# Nanobody design against ribosomal protein uL18

The target was large ribosomal subunit protein uL18.

Target sequence: MKVDRKTATHRRHQRIRRKIAGTPEQPRLAVYRSNRHIYAQVIDDVHQRTLVAASTLEAPLRSGEEGTATCEAATAVGRLVAERAKEKGITAVVFDRGGKLYHGRVKAVADAAREAGLDF

Starting nanobody, numbered sequentially along the chain: QVQLVESGGGLVQPGGSLRLSCAASGITIRGKFVGWYRQAPGKQRELVARSSPLGILYYADSVKGRFTISRDNDKSTVYLQMNSLKPEDTAVYYCNIIYEDDDGYNELRSWGQGTQVTVSS

Here is the predicted structure of the unmutated complex.
């Protein structure tokens, strides 16, 4: 049933959001996207600061041949943010999917960050 | 119900080798992240090696070149070949699998019970 699934999806998104906060020892890897771009940040919520970030707005990830809102672009964002995190000595994070389902572009960011060695 | 059972730990001299195995039941490991972690006494658990769904491998710097993760998807078994072992490798080693719930909304994790590796002369 279309209505039942939509309701269940909304409830699940709300519960996930309430559980996720970053600390200096395990900062929050937050993913969000717009119609044209994908963003990832690693955030210390205790001190309210972004430790590293990556997005498709940056020249290394902005491509004239590939879109900036595709799964391929999401993979690139995930790899870059994880590499930057590791350069700052950040090895473990908690993942915040920004209320989106864990698949598609959000999953691509997460999978790439794990492949680059970020522990979550 | 997902269960992971590690084996192959033991006591070994420096420079020696061990091969750890992790048998998974209740789940197929094909297409999933599988990994090995370790925890020494008084220290935090750390990621040692990980194999992605696509076979991309990650190793912690401290073990790179000495350890090799592999898997046999048909036997649902994950391996860690540990060569040139050092006293610093002494820890309980855990295998780990990351998978999705039935409708793909949530990430789930399963851990084994751990197997002790001790490197001592």
């Amino acid at each position: 049933m279309k209505v039942d699934r939509k309701t269940a999806t909304h409830r699940r998104h709300q519960r996930i959001r309430r559980k996720i906060a970053g600390t200096p020892e395990q900062p929050r890897l937050a993913v969000y996207r717009s119609n044209r771009h994908i963003y990832a940040q690693v955030i210390d919520d205790v001190h309210q600061r972004t430790l590293v970030a990556a997005s498709t707005l940056e020249a290394p990830l902005r491509s004239g041949e590939e879109g900036t809102a595709t799964c391929e672009a999401a993979t690139a964002v995930g790899r870059l943010v994880a590499e930057r995190a590791k350069e700052k000595g950040i090895t473990a994070v908690v993942f915040d999917r920004g209320g989106k389902l864990y698949h598609g572009r959000v999953k691509a960011v997460a999978d790439a960050a794990r492949e680059a060695g970020l522990d979550f | 119900q997902v269960q992971l059972v590690e084996s192959g730990g033991g006591l070994v001299q420096p420079g020696g080798s061990l091969r750890l195995s992790c048998a998974a039941s209740g789940i197929t490991i094909r297409g999933k992240f599988v990994g090995w972690y370790r925890q020494a006494p008084g220290k935090q658990r750390e990621l040692v090696a990980r194999s992605s769904p696509l076979g991309i491998l990650y190793y912690a710097d401290s073990v790179k070149g000495r350890f090799t993760i592999s898997r046999d998807n048909d036997k649902s078994t994950v391996y860690l070949q540990m060569n040139s072992l050092k006293p610093e490798d002494t820890a309980v080693y855990y295998c780990n699998i990351i998978y999705e719930d039935d409708d793909g909304y949530n990430e789930l994790r399963s851990w084994g019970q751990g197997t002790q590796v001790t490197v001592s002369s």

All structures and effects on binding described here came from computational prediction, not from measurement.

## The CDR2 and CDR3 contacts

The first variant combined I56E and G104F in the nanobody. Ile56 in CDR2 had rested against target Glu115, while Gly104 in CDR3 only grazed target Tyr102. Model output for the pair indicated impaired binding, and the starting design remained the current lead. No reliable pose emerged. A carboxylate beside Glu115 may have been repelled, or phenylalanine may have crowded the loop, but the effects could not be separated.

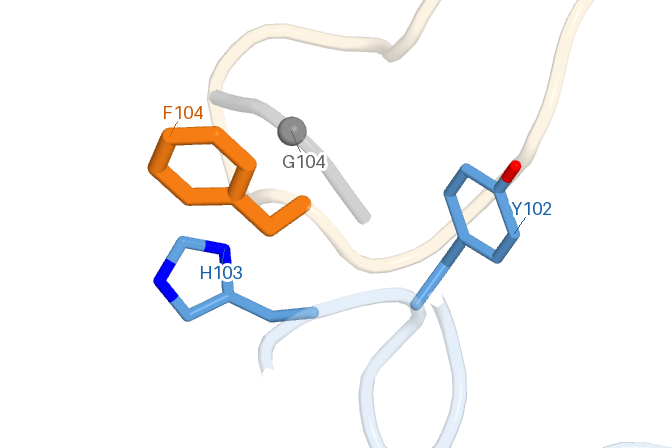
G104F beside target Tyr102 and His103, with the old side chain in gray, the new one in orange and target residues in blue. These views use one predicted model apiece and draw its polar contacts as dashes; the text follows the consensus of the predictions, so the two can differ.

I98D and R109Y were made together in CDR3. Ile98 had packed against target Arg114. Arg109 lay near that same positive charge and hydrogen-bonded to the backbone of target Phe120. The best guess from modelling was that the pair greatly weakened binding, and it was dropped. The complex could not be placed with confidence. Any benefit from offering Arg114 an acidic partner was perhaps outweighed by lost packing and the missing hydrogen bond.

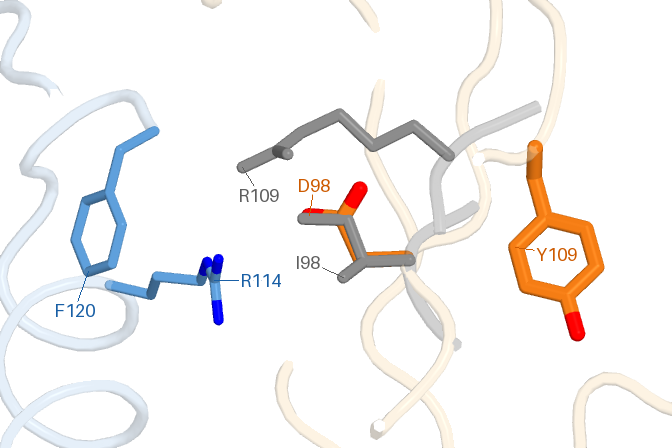
I98D and R109Y laid onto the earlier pose, with target Arg114 and Phe120.

Y58K replaced a CDR2 tyrosine that lay against target Ala116 and Gly117. This variant was expected to lose much of its affinity and was not kept. It gave no dependable pose. Alanine and glycine present a shallow, uncharged surface, which a flat ring probably covered better than a flexible, charged lysine could.

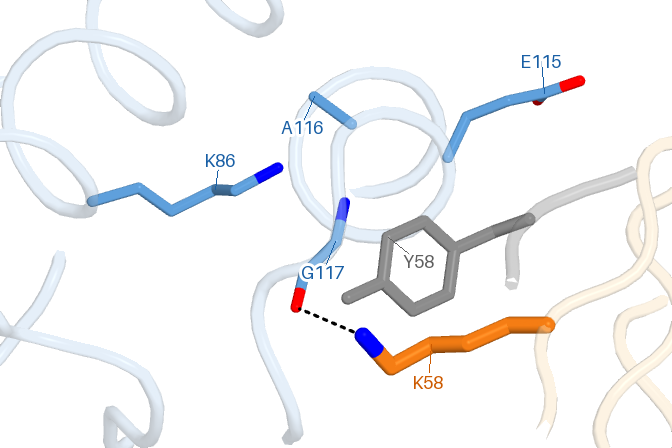
Y58K with target Lys86, Glu115, Ala116 and Gly117.

## CDR2 near target Glu115

L54S changed a CDR2 leucine that had no consistent contact with the target. The prediction flagged a possible affinity gain, and the variant became the current lead. Ser54 just brushed target Glu115, too slight a contact to explain the result. A polar residue may simply have suited this charged neighborhood better than an unpartnered hydrophobic one.

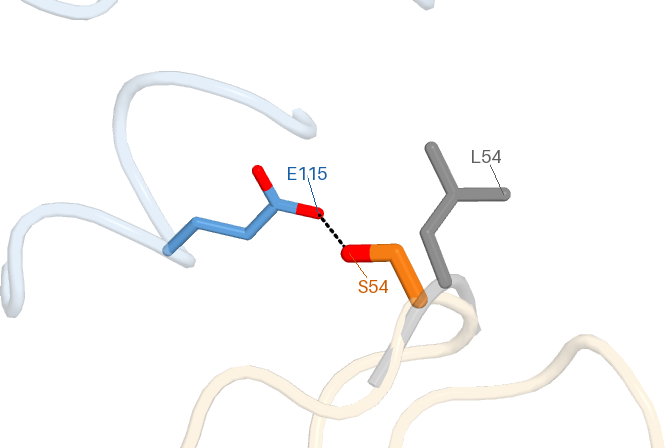
L54S near target Glu115.

The next variant paired S54R with E100D. Ser54 had been in marginal contact with target Glu115, and Glu100 in CDR3 had packed against target Tyr102. Model output showed improved binding, so both substitutions entered the current lead. Arg54 formed a salt bridge with Glu115 and Asp100 stayed against Tyr102, although the nanobody's Asn106 lost a hydrogen bond to target Arg97. The new charge pair was a plausible source of the gain, but neither substitution was tested alone.

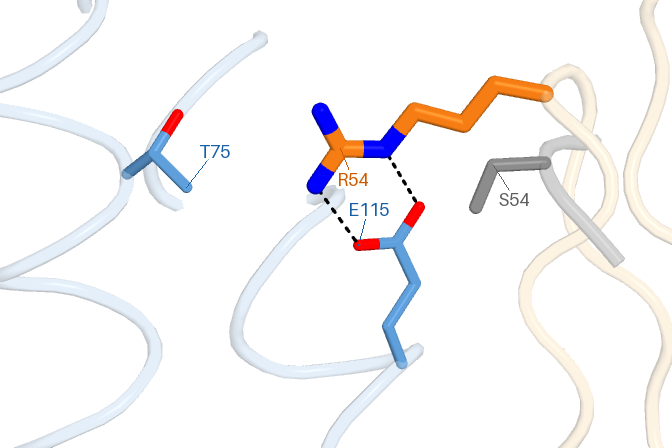
S54R with target Thr75 and Glu115.

## CDR3 and the target's loops

Y105D removed a ring that packed against target His13 and Leu101, at a position whose backbone hydrogen-bonded to target Arg97. The computed guess was that binding stayed about the same, and the current lead was retained. Asp105 made only glancing contact with Arg97. The tyrosine's contacts therefore appeared dispensable.

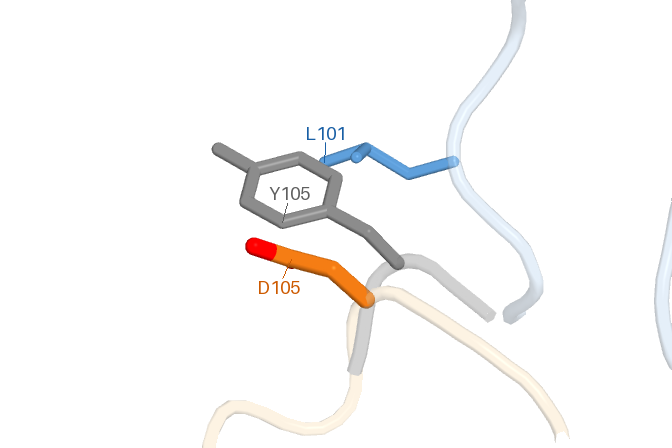
Y105D near target Leu101, with the old binder laid onto the new pose.

R109V replaced the arginine that sat near target Arg114, packed against target Phe120 and hydrogen-bonded to its backbone. The variant was predicted to lose a great deal of affinity and was discarded. No convincing pose was found. Valine would have removed the like-charge repulsion, but the arginine's reach and hydrogen bonding seemed to matter more.

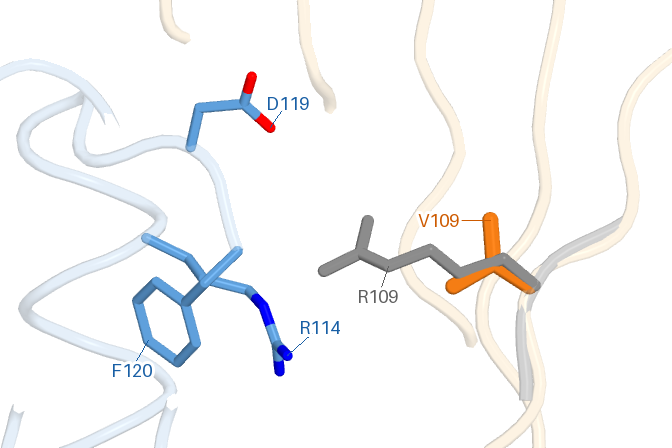
R109V laid onto the earlier pose, with target Arg114, Asp119 and Phe120.

D103S altered a CDR3 aspartate with no lasting target contact. It was flagged as probably neutral for predicted affinity, and the current lead kept Asp103. Serine found no regular partner either, consistent with a position outside the interface.

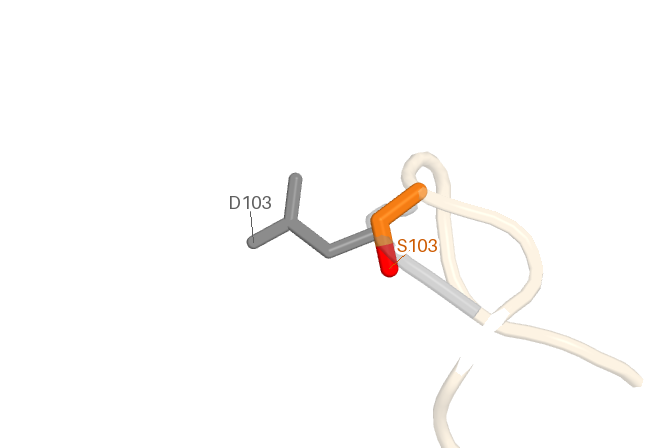
D103S with the old binder laid onto the new pose and no target residue near enough to draw.

## Around the helix bearing target Arg114 and Glu115

S52K was combined with D103S. Ser52 in CDR2 had packed against target Glu115 and hydrogen-bonded to it, whereas Asp103 had no stable partner. Model output pointed to severely impaired binding, and the pair was set aside. No trustworthy pose remained. Because D103S alone had made little difference, S52K was the likely cause. Lysine complemented Glu115 in charge but was probably too long for the space that serine occupied.

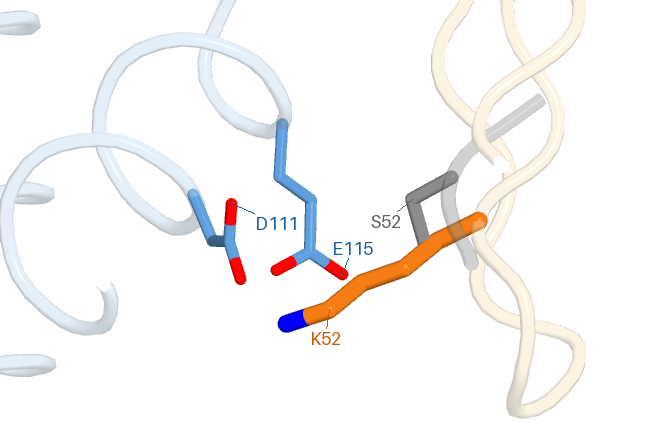
S52K with target Asp111 and Glu115.

I98A and N106G shortened two CDR3 side chains. Ile98 had leaned on target Arg114, and Asn106 on target Ile16. The modelling suggested much weaker binding, so the current lead stood. The pose was uncertain. Both substitutions removed packing surface, and glycine may also have loosened the loop, leaving the share of each unknown.

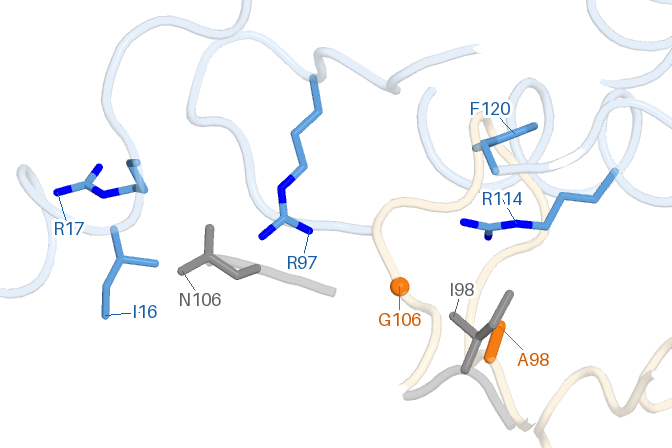
I98A and N106G laid onto the earlier pose, with target Ile16, Arg17, Arg97, Arg114 and Phe120.

## The CDR3 loop and the neighboring CDR2 face

Y105D was next combined with E107P. Tyr105 had touched target His13 and Leu101, with its backbone bonded to target Arg97, and Glu107 had formed a salt bridge with target Arg114. This variant was expected to gain affinity and became the current lead.

Asp105 now formed a salt bridge with Arg97, Pro107 packed against target Tyr102, and the nanobody's Gly104 made a backbone-to-backbone hydrogen bond with Tyr102. Its Arg109 moved away from Arg114 and traded the hydrogen bond to target Phe120 for a salt bridge with target Asp119. Since Y105D alone had been roughly neutral, the gain appeared to need the proline, either by itself or with Asp105. Proline restricts the backbone and may have held the loop in a shape that allowed these contacts.

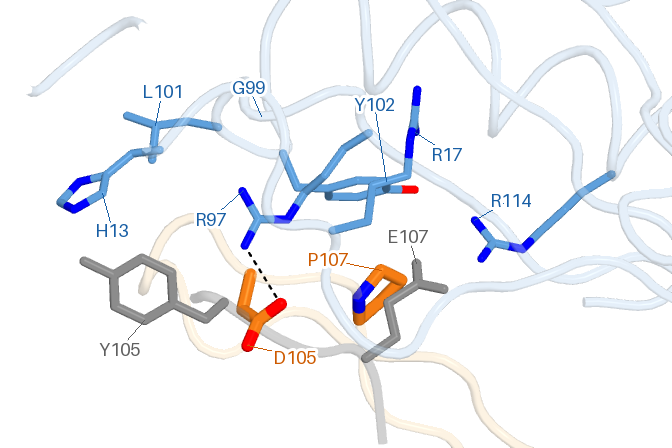
Y105D and E107P with target His13, Arg17, Arg97, Leu101, Tyr102 and Arg114.

S52R and P107I changed the serine hydrogen-bonded to target Glu115 and the proline resting on target Tyr102. The prediction flagged a possible large affinity loss, and neither was carried forward. The binding arrangement could not be resolved. Arginine may have crowded position 52, as lysine seemed to, but loss of the proline's constraint could also have contributed.

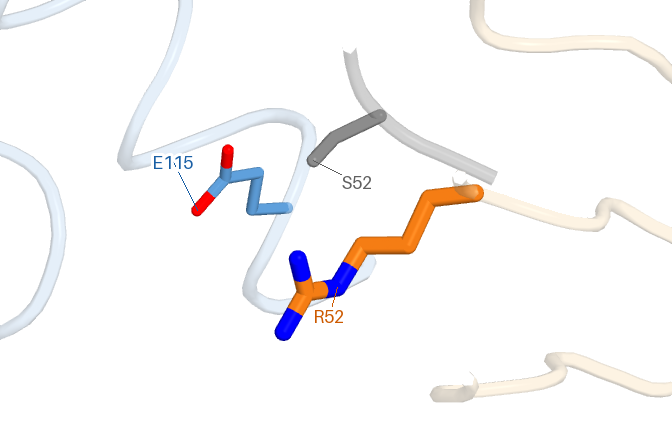
S52R beside target Glu115.

R109F replaced the arginine that now paired with target Asp119 and packed against target Phe120. Model output indicated sharply impaired binding, and Arg109 was retained. There was no credible pose. Phenylalanine could in principle pack against Phe120, but it could not form the salt bridge. Like valine and tyrosine, it lacked the long, positively charged side chain that this site seemed to favor.

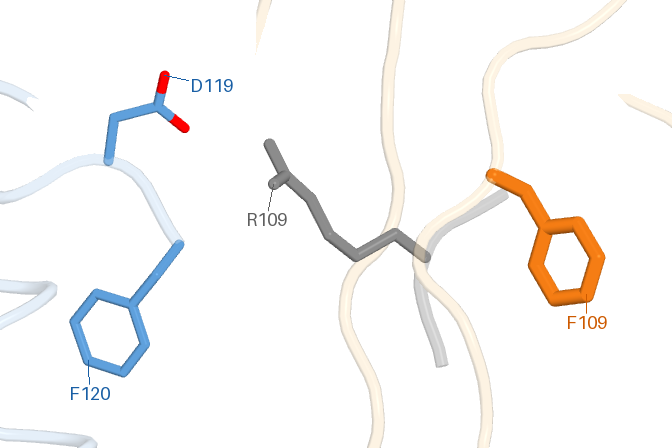
R109F laid onto the earlier pose, with target Asp119 and Phe120.

Y58K was paired with D100G. Tyr58 still covered target Ala116 and Gly117, while Asp100 only skimmed target Tyr102 and Lys107. The computed estimate was that binding weakened greatly, and the current lead was unchanged. No pose could be assigned reliably. Y58K alone had done similar damage in an earlier background, so this variant revealed little about D100G.

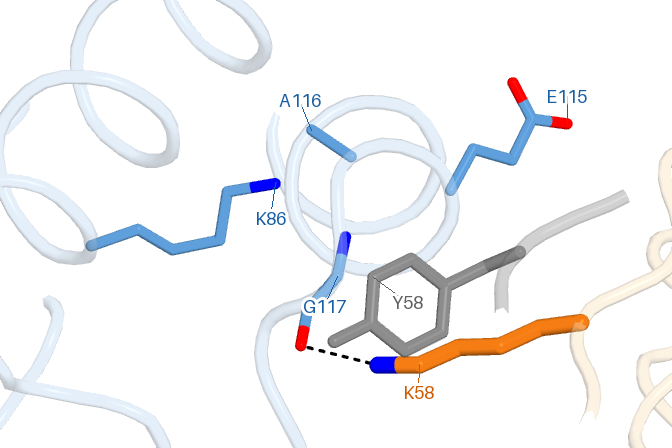
Y58K with target Lys86, Glu115, Ala116 and Gly117.

P107D put an aspartate in place of the proline lying against target Tyr102. The variant was predicted to lose substantial affinity and was not adopted. The pose shifted, with Asp107 forming a salt bridge to target Arg17 and the nanobody's Asp100 settling against Tyr102. However, the backbone bond from Gly104 to target Tyr102 disappeared, as did the salt bridges from Asp105 to target Arg97 and from Arg109 to target Asp119. All had arrived with the proline, supporting the inference that it organized the loop.

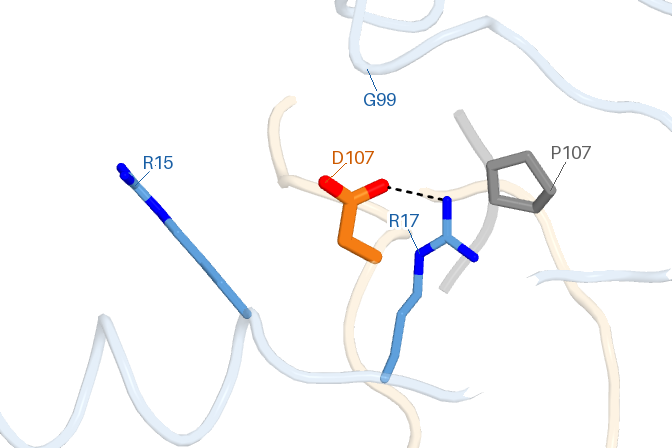
P107D with target Arg15, Arg17 and Gly99, with the old binder laid onto the new pose.

## The resulting design

The best design carried L54R, E100D, Y105D and E107P. It had a confidently modelled interface and was predicted to bind far better than the starting nanobody.

Final sequence: QVQLVESGGGLVQPGGSLRLSCAASGITIRGKFVGWYRQAPGKQRELVARSSPRGILYYADSVKGRFTISRDNDKSTVYLQMNSLKPEDTAVYYCNIIYDDDDGDNPLRSWGQGTQVTVSS

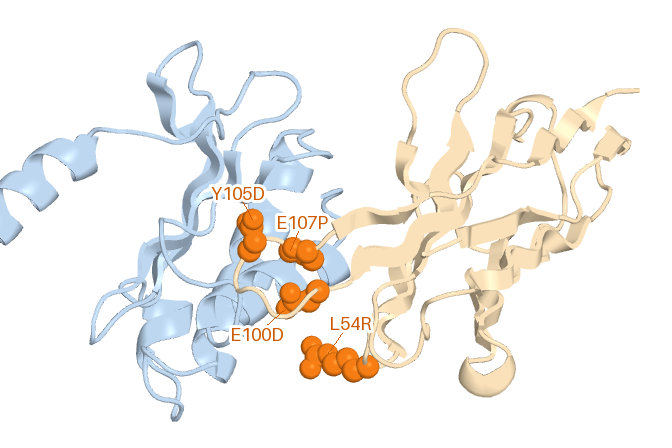
The final complex, with the target in pale blue, the nanobody in pale orange and side chains that differ from the start as orange spheres.

## What the predictions favor at this target

The interface centered on target residues Asp111 to Phe120. Around target Glu115, the predictions favored a small hydrogen-bonding residue at nanobody position 52, a polar or positive one at 54 and, less certainly, isoleucine at 56. Tyr58 suited the shallow patch at target Ala116 and Gly117, and Ile98 supplied packing against target Arg114. The nanobody's Phe33, Tyr37, Leu47 and Arg50 also contacted this stretch but were never varied.

In CDR3, the preferred arrangement was Pro107 against target Tyr102, Asp105 paired with target Arg97, and Arg109 reaching target Asp119 and Phe120. Position 103 tolerated serine, and Asp105 appeared useful only alongside the proline.

The predictions argued against long basic side chains at 52, lysine at 58, hydrophobic replacements at 109 and removal of Pro107. Shrinking Ile98 and enlarging Gly104 were also suspect, though tested only in combinations. Opposite charges seemed to help where they fitted without disturbing close packing or the shape of the loop.